Mutating a minibinder against a DUF6086 family protein

The target is a DUF6086 family protein from an unclassified Undibacterium, or possibly one domain of it.

Target sequence: MGYWIGIGDKSIWQPSLTIGKLFIAQIRVMENVLKLESGFVEQASDMFDIHEDQLNVFIAKLCEFQTESRHVVLKSQLLPTLAIMIELFKRVNSGNFEKLLVSEELLAISAEVSKSMPS

Starting binder sequence: MDPEALERARRIVRESAERDGLSEADQEFKLRLARRILSGEATRSELAKVEYLFPFVYEEYKAQ

Folding the sequences together gives this model.
Amino acid sequence: MGYWIGIGDKSIWQPSLTIGKLFIAQIRVMENVLKLESGFVEQASDMFDIHEDQLNVFIAKLCEFQTESRHVVLKSQLLPTLAIMIELFKRVNSGNFEKLLVSEELLAISAEVSKSMPS
Amino acid sequence: MDPEALERARRIVRESAERDGLSEADQEFKLRLARRILSGEATRSELAKVEYLFPFVYEEYKAQ
């Protein structure tokens, strides 16, 4: 049994315990850096609800932050988490995905990780 | 409410809590979900969580 991450009546992602712990920890760090709530709301230590309005704002800002940065280290540090976030956003709000500032590189990484992200 | 289904849910929650290091608050949250579906009071969101946590309870709910 791993993590459960969902919205309303949908299961969005069921990572392993290790992957889920790492992802949420990364998200909490990014919330602190951006001074924004991400929309991942804890129901239990291994179960999270997605609040769509918060997620929409957060991912748009995170994409902008990554895209506009000139610091190679910062851009590189954000890529793994952002690649996962992009796939989650597609699952939550496919109609608005094209409005995100996403490089071809980031899209390709996201497509690769999505193959290992069970819902 | 089926007391055998609830007791089975309690065992599942306790075993996973010991395995995964879940708190008593985590356990109470999950047991509340089991109670709500067994009493017919679960929301659609709660049903999704129950299907994940307790497939046997979810299958009994569907059989009604």

All structures here, and all verdicts on whether binding rises, falls or holds, are computed rather than measured.

1. Q: How would binding shift if the binder took on Arg44Ile and Leu53Ala? A: It would probably weaken sharply. In the starting design, our first running best, both residues sit on helix 3: Arg44 forms a salt bridge with target Asp9, and Leu53 rests against target Met47. The variant has no reliable pose. Losing either the charge or the hydrophobic bulk could be responsible.

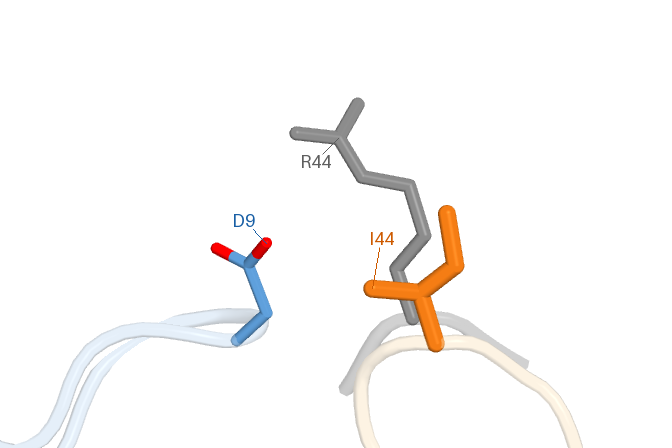
Arg44Ile beside target Asp9, with the old side chain in gray, the new one in orange and the target in blue. Only one of the repeated predictions is pictured each time, with dashes for its possible hydrogen bonds; the discussion ignores those that don't recur across predictions.

2. Q: Quick sanity check on Tyr52Arg: gain, loss, or wash? A: A large predicted loss. Tyr52, on helix 3, nestles against the target's Met1, Trp4 and Gln14 and hydrogen-bonds to its Gly2 backbone. With arginine, no convincing complex emerges. A flexible, charged chain is presumably a poor substitute for a flat ring that combines packing with a well-placed hydroxyl.

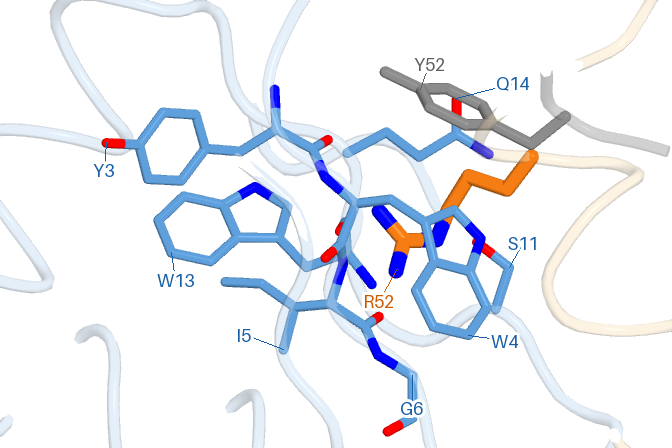
Tyr52Arg, overlaid on the earlier pose, near target Tyr3, Trp4, Trp13 and Gln14.

3. Q: Is Phe29Gln likely to harm binding? A: Yes, likely a great deal. Phe29, on helix 2, lies against target Gln43 and Ala44, whereas the glutamine variant cannot be placed with confidence. That patch seems to need the broad face of an aromatic ring.

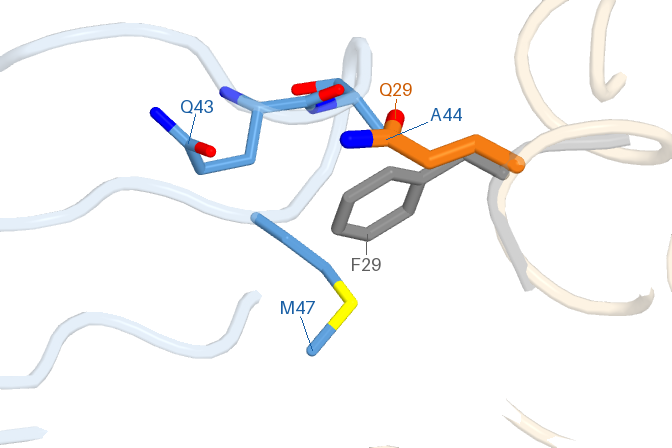
Phe29Gln, overlaid on the earlier pose, with target Gln43, Ala44 and Met47.

4. Q: If we introduce Lys49Glu, should we expect the binder to improve? A: No, expect a steep decline. Lys49, on helix 3, lays its chain against target Trp4 and Met47 and forms a salt bridge with target Asp49. Glutamate leaves the pose uncertain, probably because it replaces that attraction with repulsion between two acids.

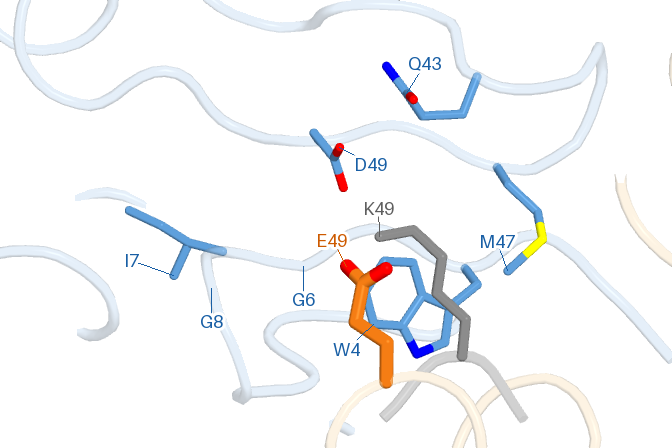
Lys49Glu, overlaid on the earlier pose, near target Trp4, Met47 and Asp49.

5. Q: Does the Phe29Tyr variant retain, exceed, or fall short of the running best's binding? A: It is predicted to exceed it. Tyrosine keeps the ring's contacts with target Gln43 and Ala44 and also reaches Met47. The hydroxyl's extra length may improve the fit, though no new hydrogen bond appears. This variant becomes the running best.

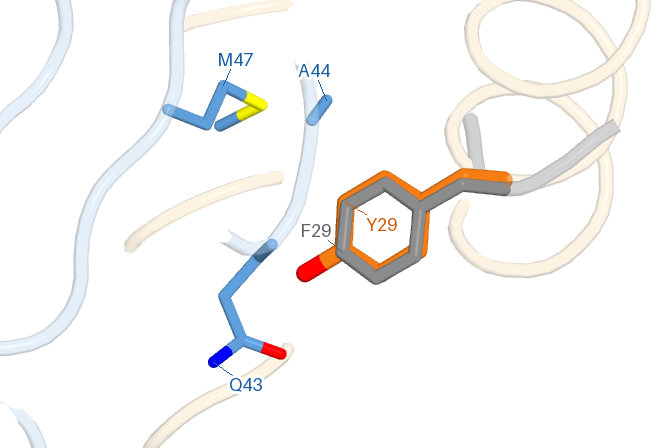
Phe29Tyr with target Gln43, Ala44 and Met47.

6. Q: How would binding shift with Leu22Phe? A: It would probably stay about the same. Leu22, in the loop between helices 1 and 2, only grazes target Ser45 and Asp46. Phenylalanine settles against Asp46, but a nonpolar ring likely gains little from an acidic neighbor. Leucine stays.

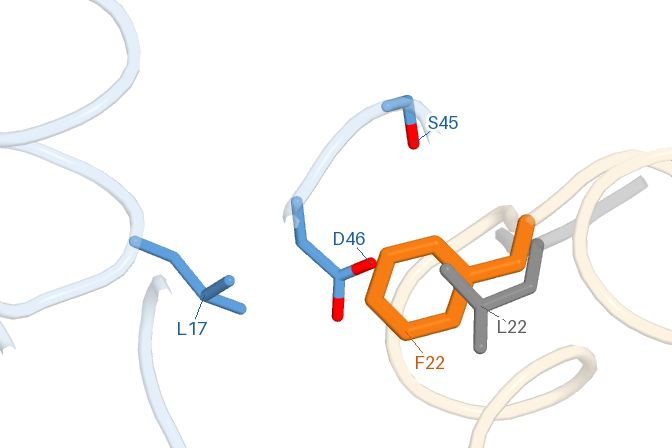
Leu22Phe near target Leu17, Ser45 and Asp46.

7. Q: Leu22Tyr together with Asp26Glu: gain, loss, or wash? A: A heavy predicted loss, with no dependable pose. Binder Leu22 is peripheral, but Asp26, on helix 2, fits against target Ala44 and Ser45 and hydrogen-bonds to both the backbone and side chain of Ser45. Position 26 has more to lose, although this pair alone cannot assign blame.

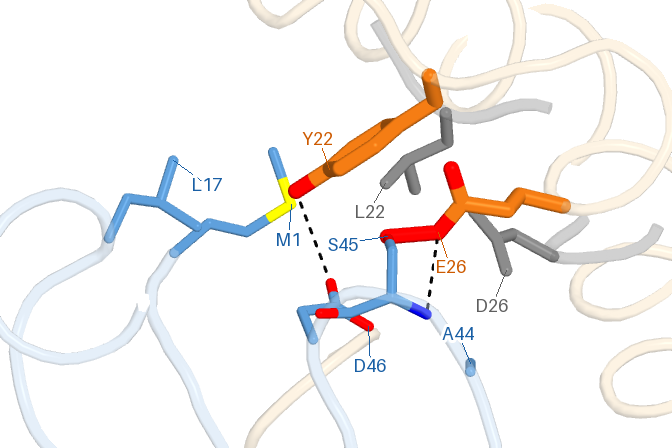
Leu22Tyr and Asp26Glu near target Ala44, Ser45 and Asp46.

8. Q: Is Asp26Glu by itself likely to be harmful? A: Yes, likely very harmful. Again the model finds no convincing complex, so this mutation is enough to account for the previous result. Glutamate keeps the charge, but its extra methylene probably pushes the carboxylate out of position for the hydrogen bonds with target Ser45.

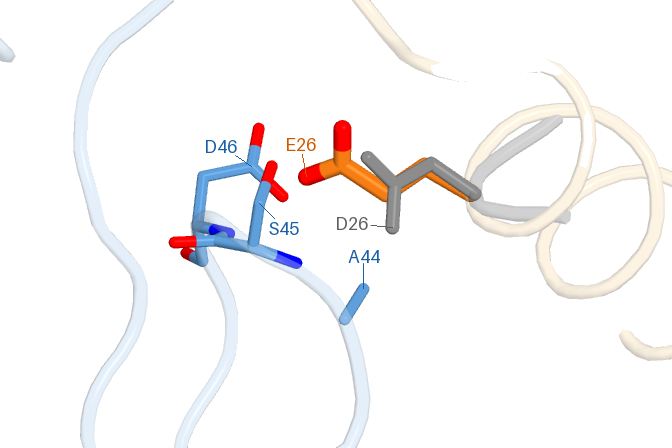
Asp26Glu, overlaid on the earlier pose, with target Ala44, Ser45 and Asp46.

9. Q: Should we expect Ser16Asn to improve the binder? A: Yes, improvement is expected. Ser16, on helix 1, has no consistent contact with the target. Asparagine brushes target Met1 and Asp46, and binder Leu22 now rests on Asp46. The modest polar side chain may help this edge settle, though such light contacts explain little. Asn16 joins the running best.

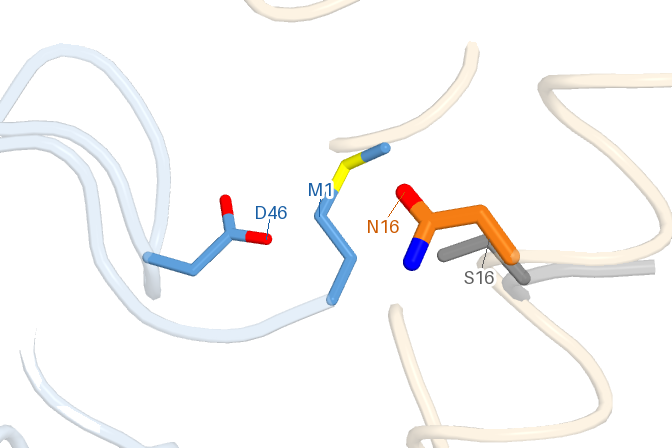
Ser16Asn near target Met1 and Asp46.

10. Q: Does Tyr29Arg retain, exceed, or fall short of the running best's binding? A: It falls far short in the prediction. Tyr29 covers target Gln43, Ala44 and Met47, while arginine yields no trustworthy pose. As with glutamine, a flexible polar chain seems unable to stand in for the ring.

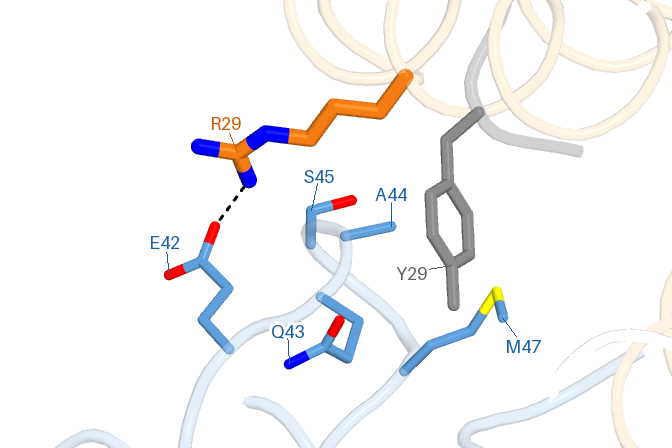
Tyr29Arg near target Glu42, Gln43, Ala44 and Met47.

11. Q: How would binding shift if the binder took on Tyr29Phe? A: It would likely weaken. Phenylalanine still lies on target Gln43 and Ala44 but no longer reaches Met47. This mirrors variant 5, now with Asn16 present: the ring appears sufficient to hold the pose, and the hydroxyl adds something more.

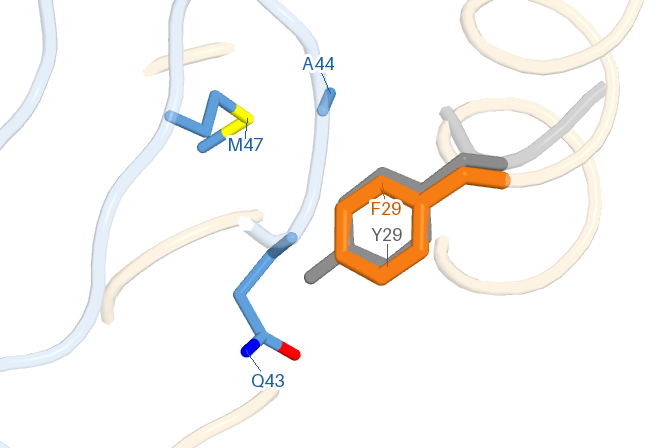
Tyr29Phe with target Gln43, Ala44 and Met47.

12. Q: Quick check on Ala48Leu: gain, loss, or wash? A: A large predicted loss. Ala48, on helix 3, tucks against target Asp9. Leucine touches Asp9 too, and adds target Trp4, Lys10 and Ser11. More contact need not mean a better fit: the bulky side chain probably crowds a tight, mostly polar spot.

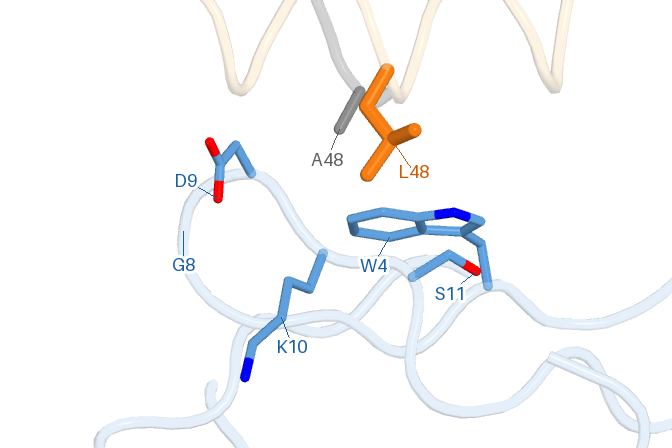
Ala48Leu among target Trp4, Gly8, Asp9, Lys10 and Ser11.

13. Q: Is Tyr29Ala likely to harm binding? A: Yes, likely severely, and the pose becomes unreliable. A lone methyl group can hardly cover target Gln43, Ala44 and Met47 as tyrosine does. Alanine brings no charge or polar group, which suggests that losing the ring is damaging in itself.

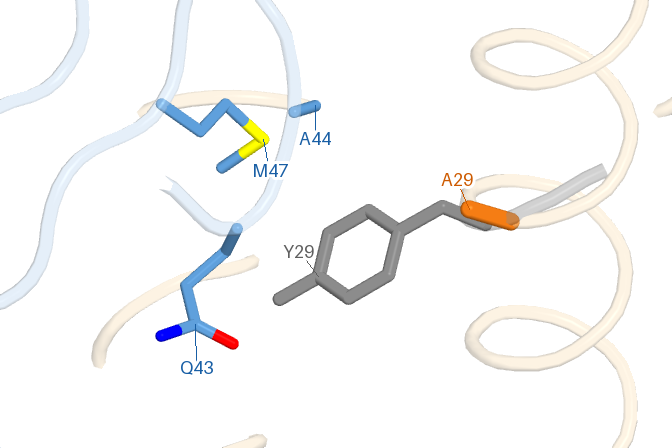
Tyr29Ala, overlaid on the earlier pose, with target Gln43, Ala44 and Met47.

14. Q: If we introduce Leu53Asp, should we expect improvement? A: No, expect a major decline. Leu53 makes a hydrophobic contact with target Met47, and with aspartate the binder has no well-defined placement. A short, charged group is presumably ill suited to methionine's oily side chain. Lost packing here could also have contributed in variant 1.

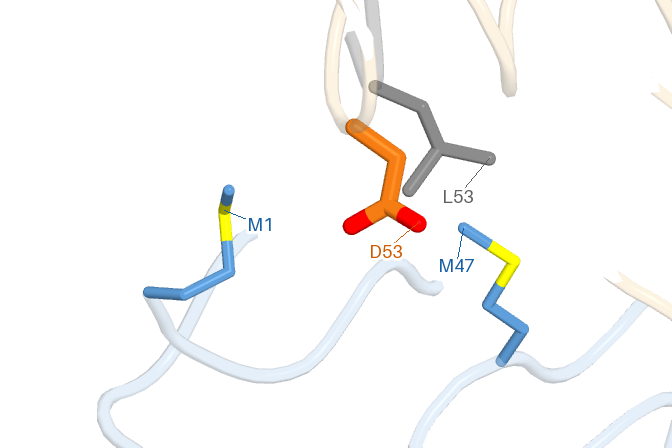
Leu53Asp near target Met1 and Met47.

15. Q: Does Asn16Tyr retain, exceed, or fall short of the running best's binding? A: It is predicted to fall well short. Asparagine lightly touches target Met1 and Asp46. Tyrosine presses on Met1 alone, and binder Leu22 loses its contact with Asp46. The large ring may pry this edge of the interface out of position.

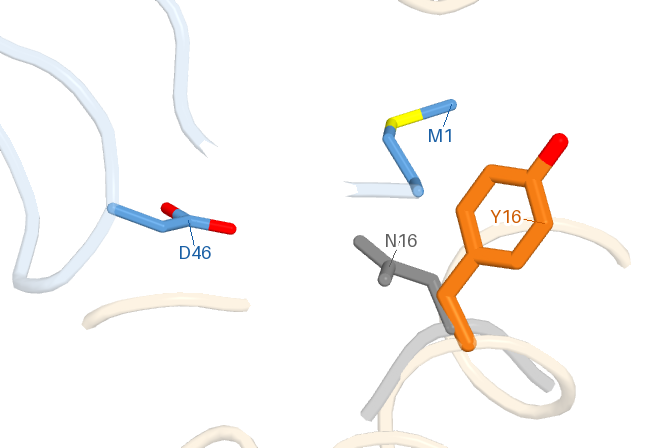
Asn16Tyr near target Met1 and Asp46.

16. Q: How would binding shift with Ile37Ala and Ser45Asp? A: It would probably strengthen. Binder position 37, on helix 2, has no lasting target contact before or after. On helix 3, binder Ser45 hydrogen-bonds to the backbone of target Gly8; aspartate sits against Gly8 and bonds to the Asp9 backbone instead, plausibly accepting from its NH. Neither mutation is tested alone, so neither can claim the gain. Binder Tyr29 also loses touch with target Met47, so that contact seems dispensable. Both mutations enter the running best.

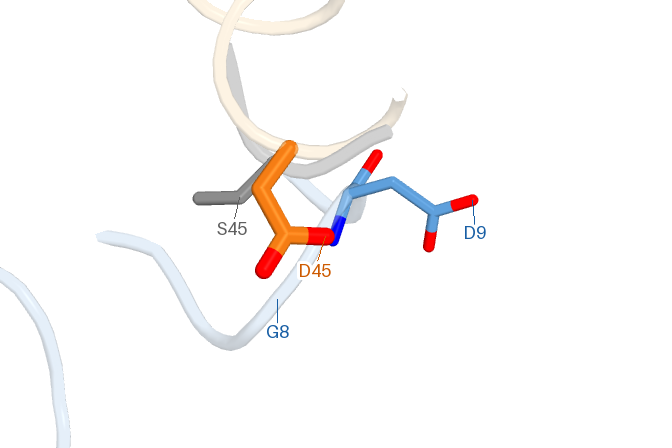
Ser45Asp with target Gly8 and Asp9.

17. Q: Lys49Asn: gain, loss, or wash? A: A big predicted loss. Asparagine still meets target Trp4 and Met47, but the salt bridge to target Asp49 disappears, and binder Asp26 no longer sits snugly on target Ser45. Taken with the glutamate variant, this suggests that the position needs a long, positively charged side chain.

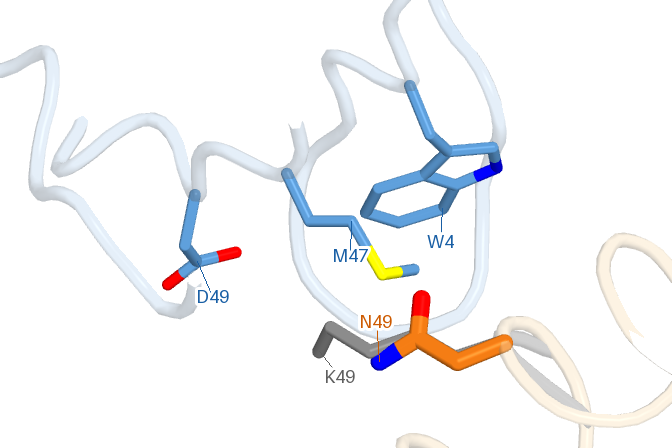
Lys49Asn with target Trp4, Met47 and Asp49.

18. Q: Is Arg44Lys likely to harm binding? A: No, it is likely neutral. Lysine preserves both arginine's packing against target Asp9 and the salt bridge to it, so either long, basic side chain seems to serve. The running best keeps Arg44.

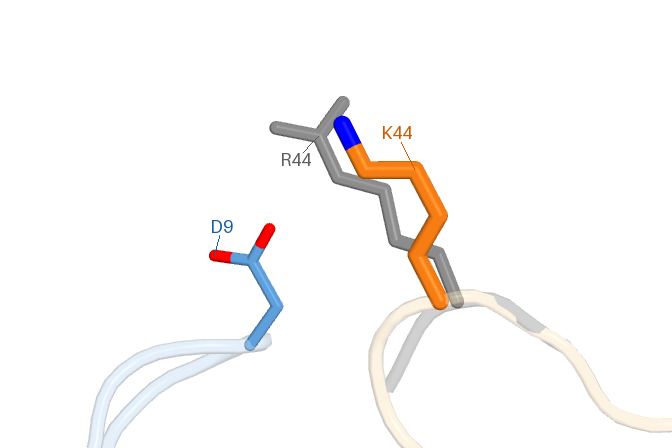
Arg44Lys with target Asp9.

The best design overall is variant 16, carrying Ser16Asn, Phe29Tyr, Ile37Ala and Ser45Asp. It is predicted to bind far better than the starting design, with a confidently modelled interface.

Final binder sequence: MDPEALERARRIVRENAERDGLSEADQEYKLRLARRALSGEATRDELAKVEYLFPFVYEEYKAQ

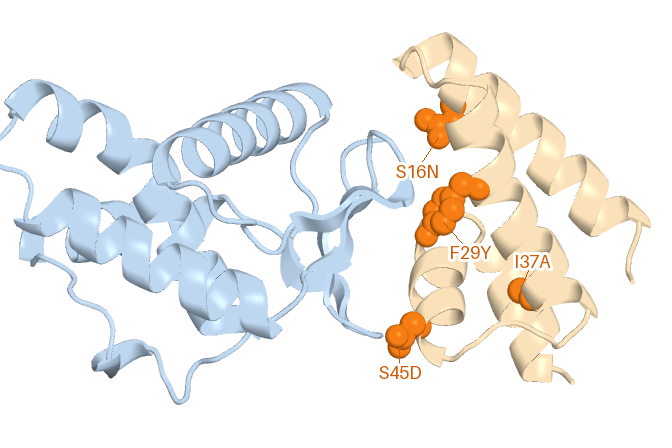
The final complex, with the target in pale blue, the binder in pale orange and the side chains that differ from the start as orange spheres.

What does this target want from a binder? On helix 2, the predictions favor an aromatic ring at position 29, preferably tyrosine, over target Gln43 and Ala44, and a short aspartate at 26 to hydrogen-bond with target Ser45. On helix 3, they favor Lys49 paired with target Asp49, Tyr52 against target Met1, Trp4 and Gln14, and hydrophobic Leu53 on target Met47. Facing target Asp9, position 48 does better small, and 44 accepts arginine or lysine.

Around this core, the predictions favor binder Asn16, and Asp45 together with Ala37, while position 22 tolerates leucine or phenylalanine. Binder Asp20 on target Leu17 and the salt bridge from binder Lys30 to target Asp46 persist but are untested. The changes to avoid, by the same predictions, are removing the ring at binder position 29 or 52, lengthening 26, neutralizing or reversing the charge at 49, placing an acid at 53, and putting a bulky side chain at 16 or 48.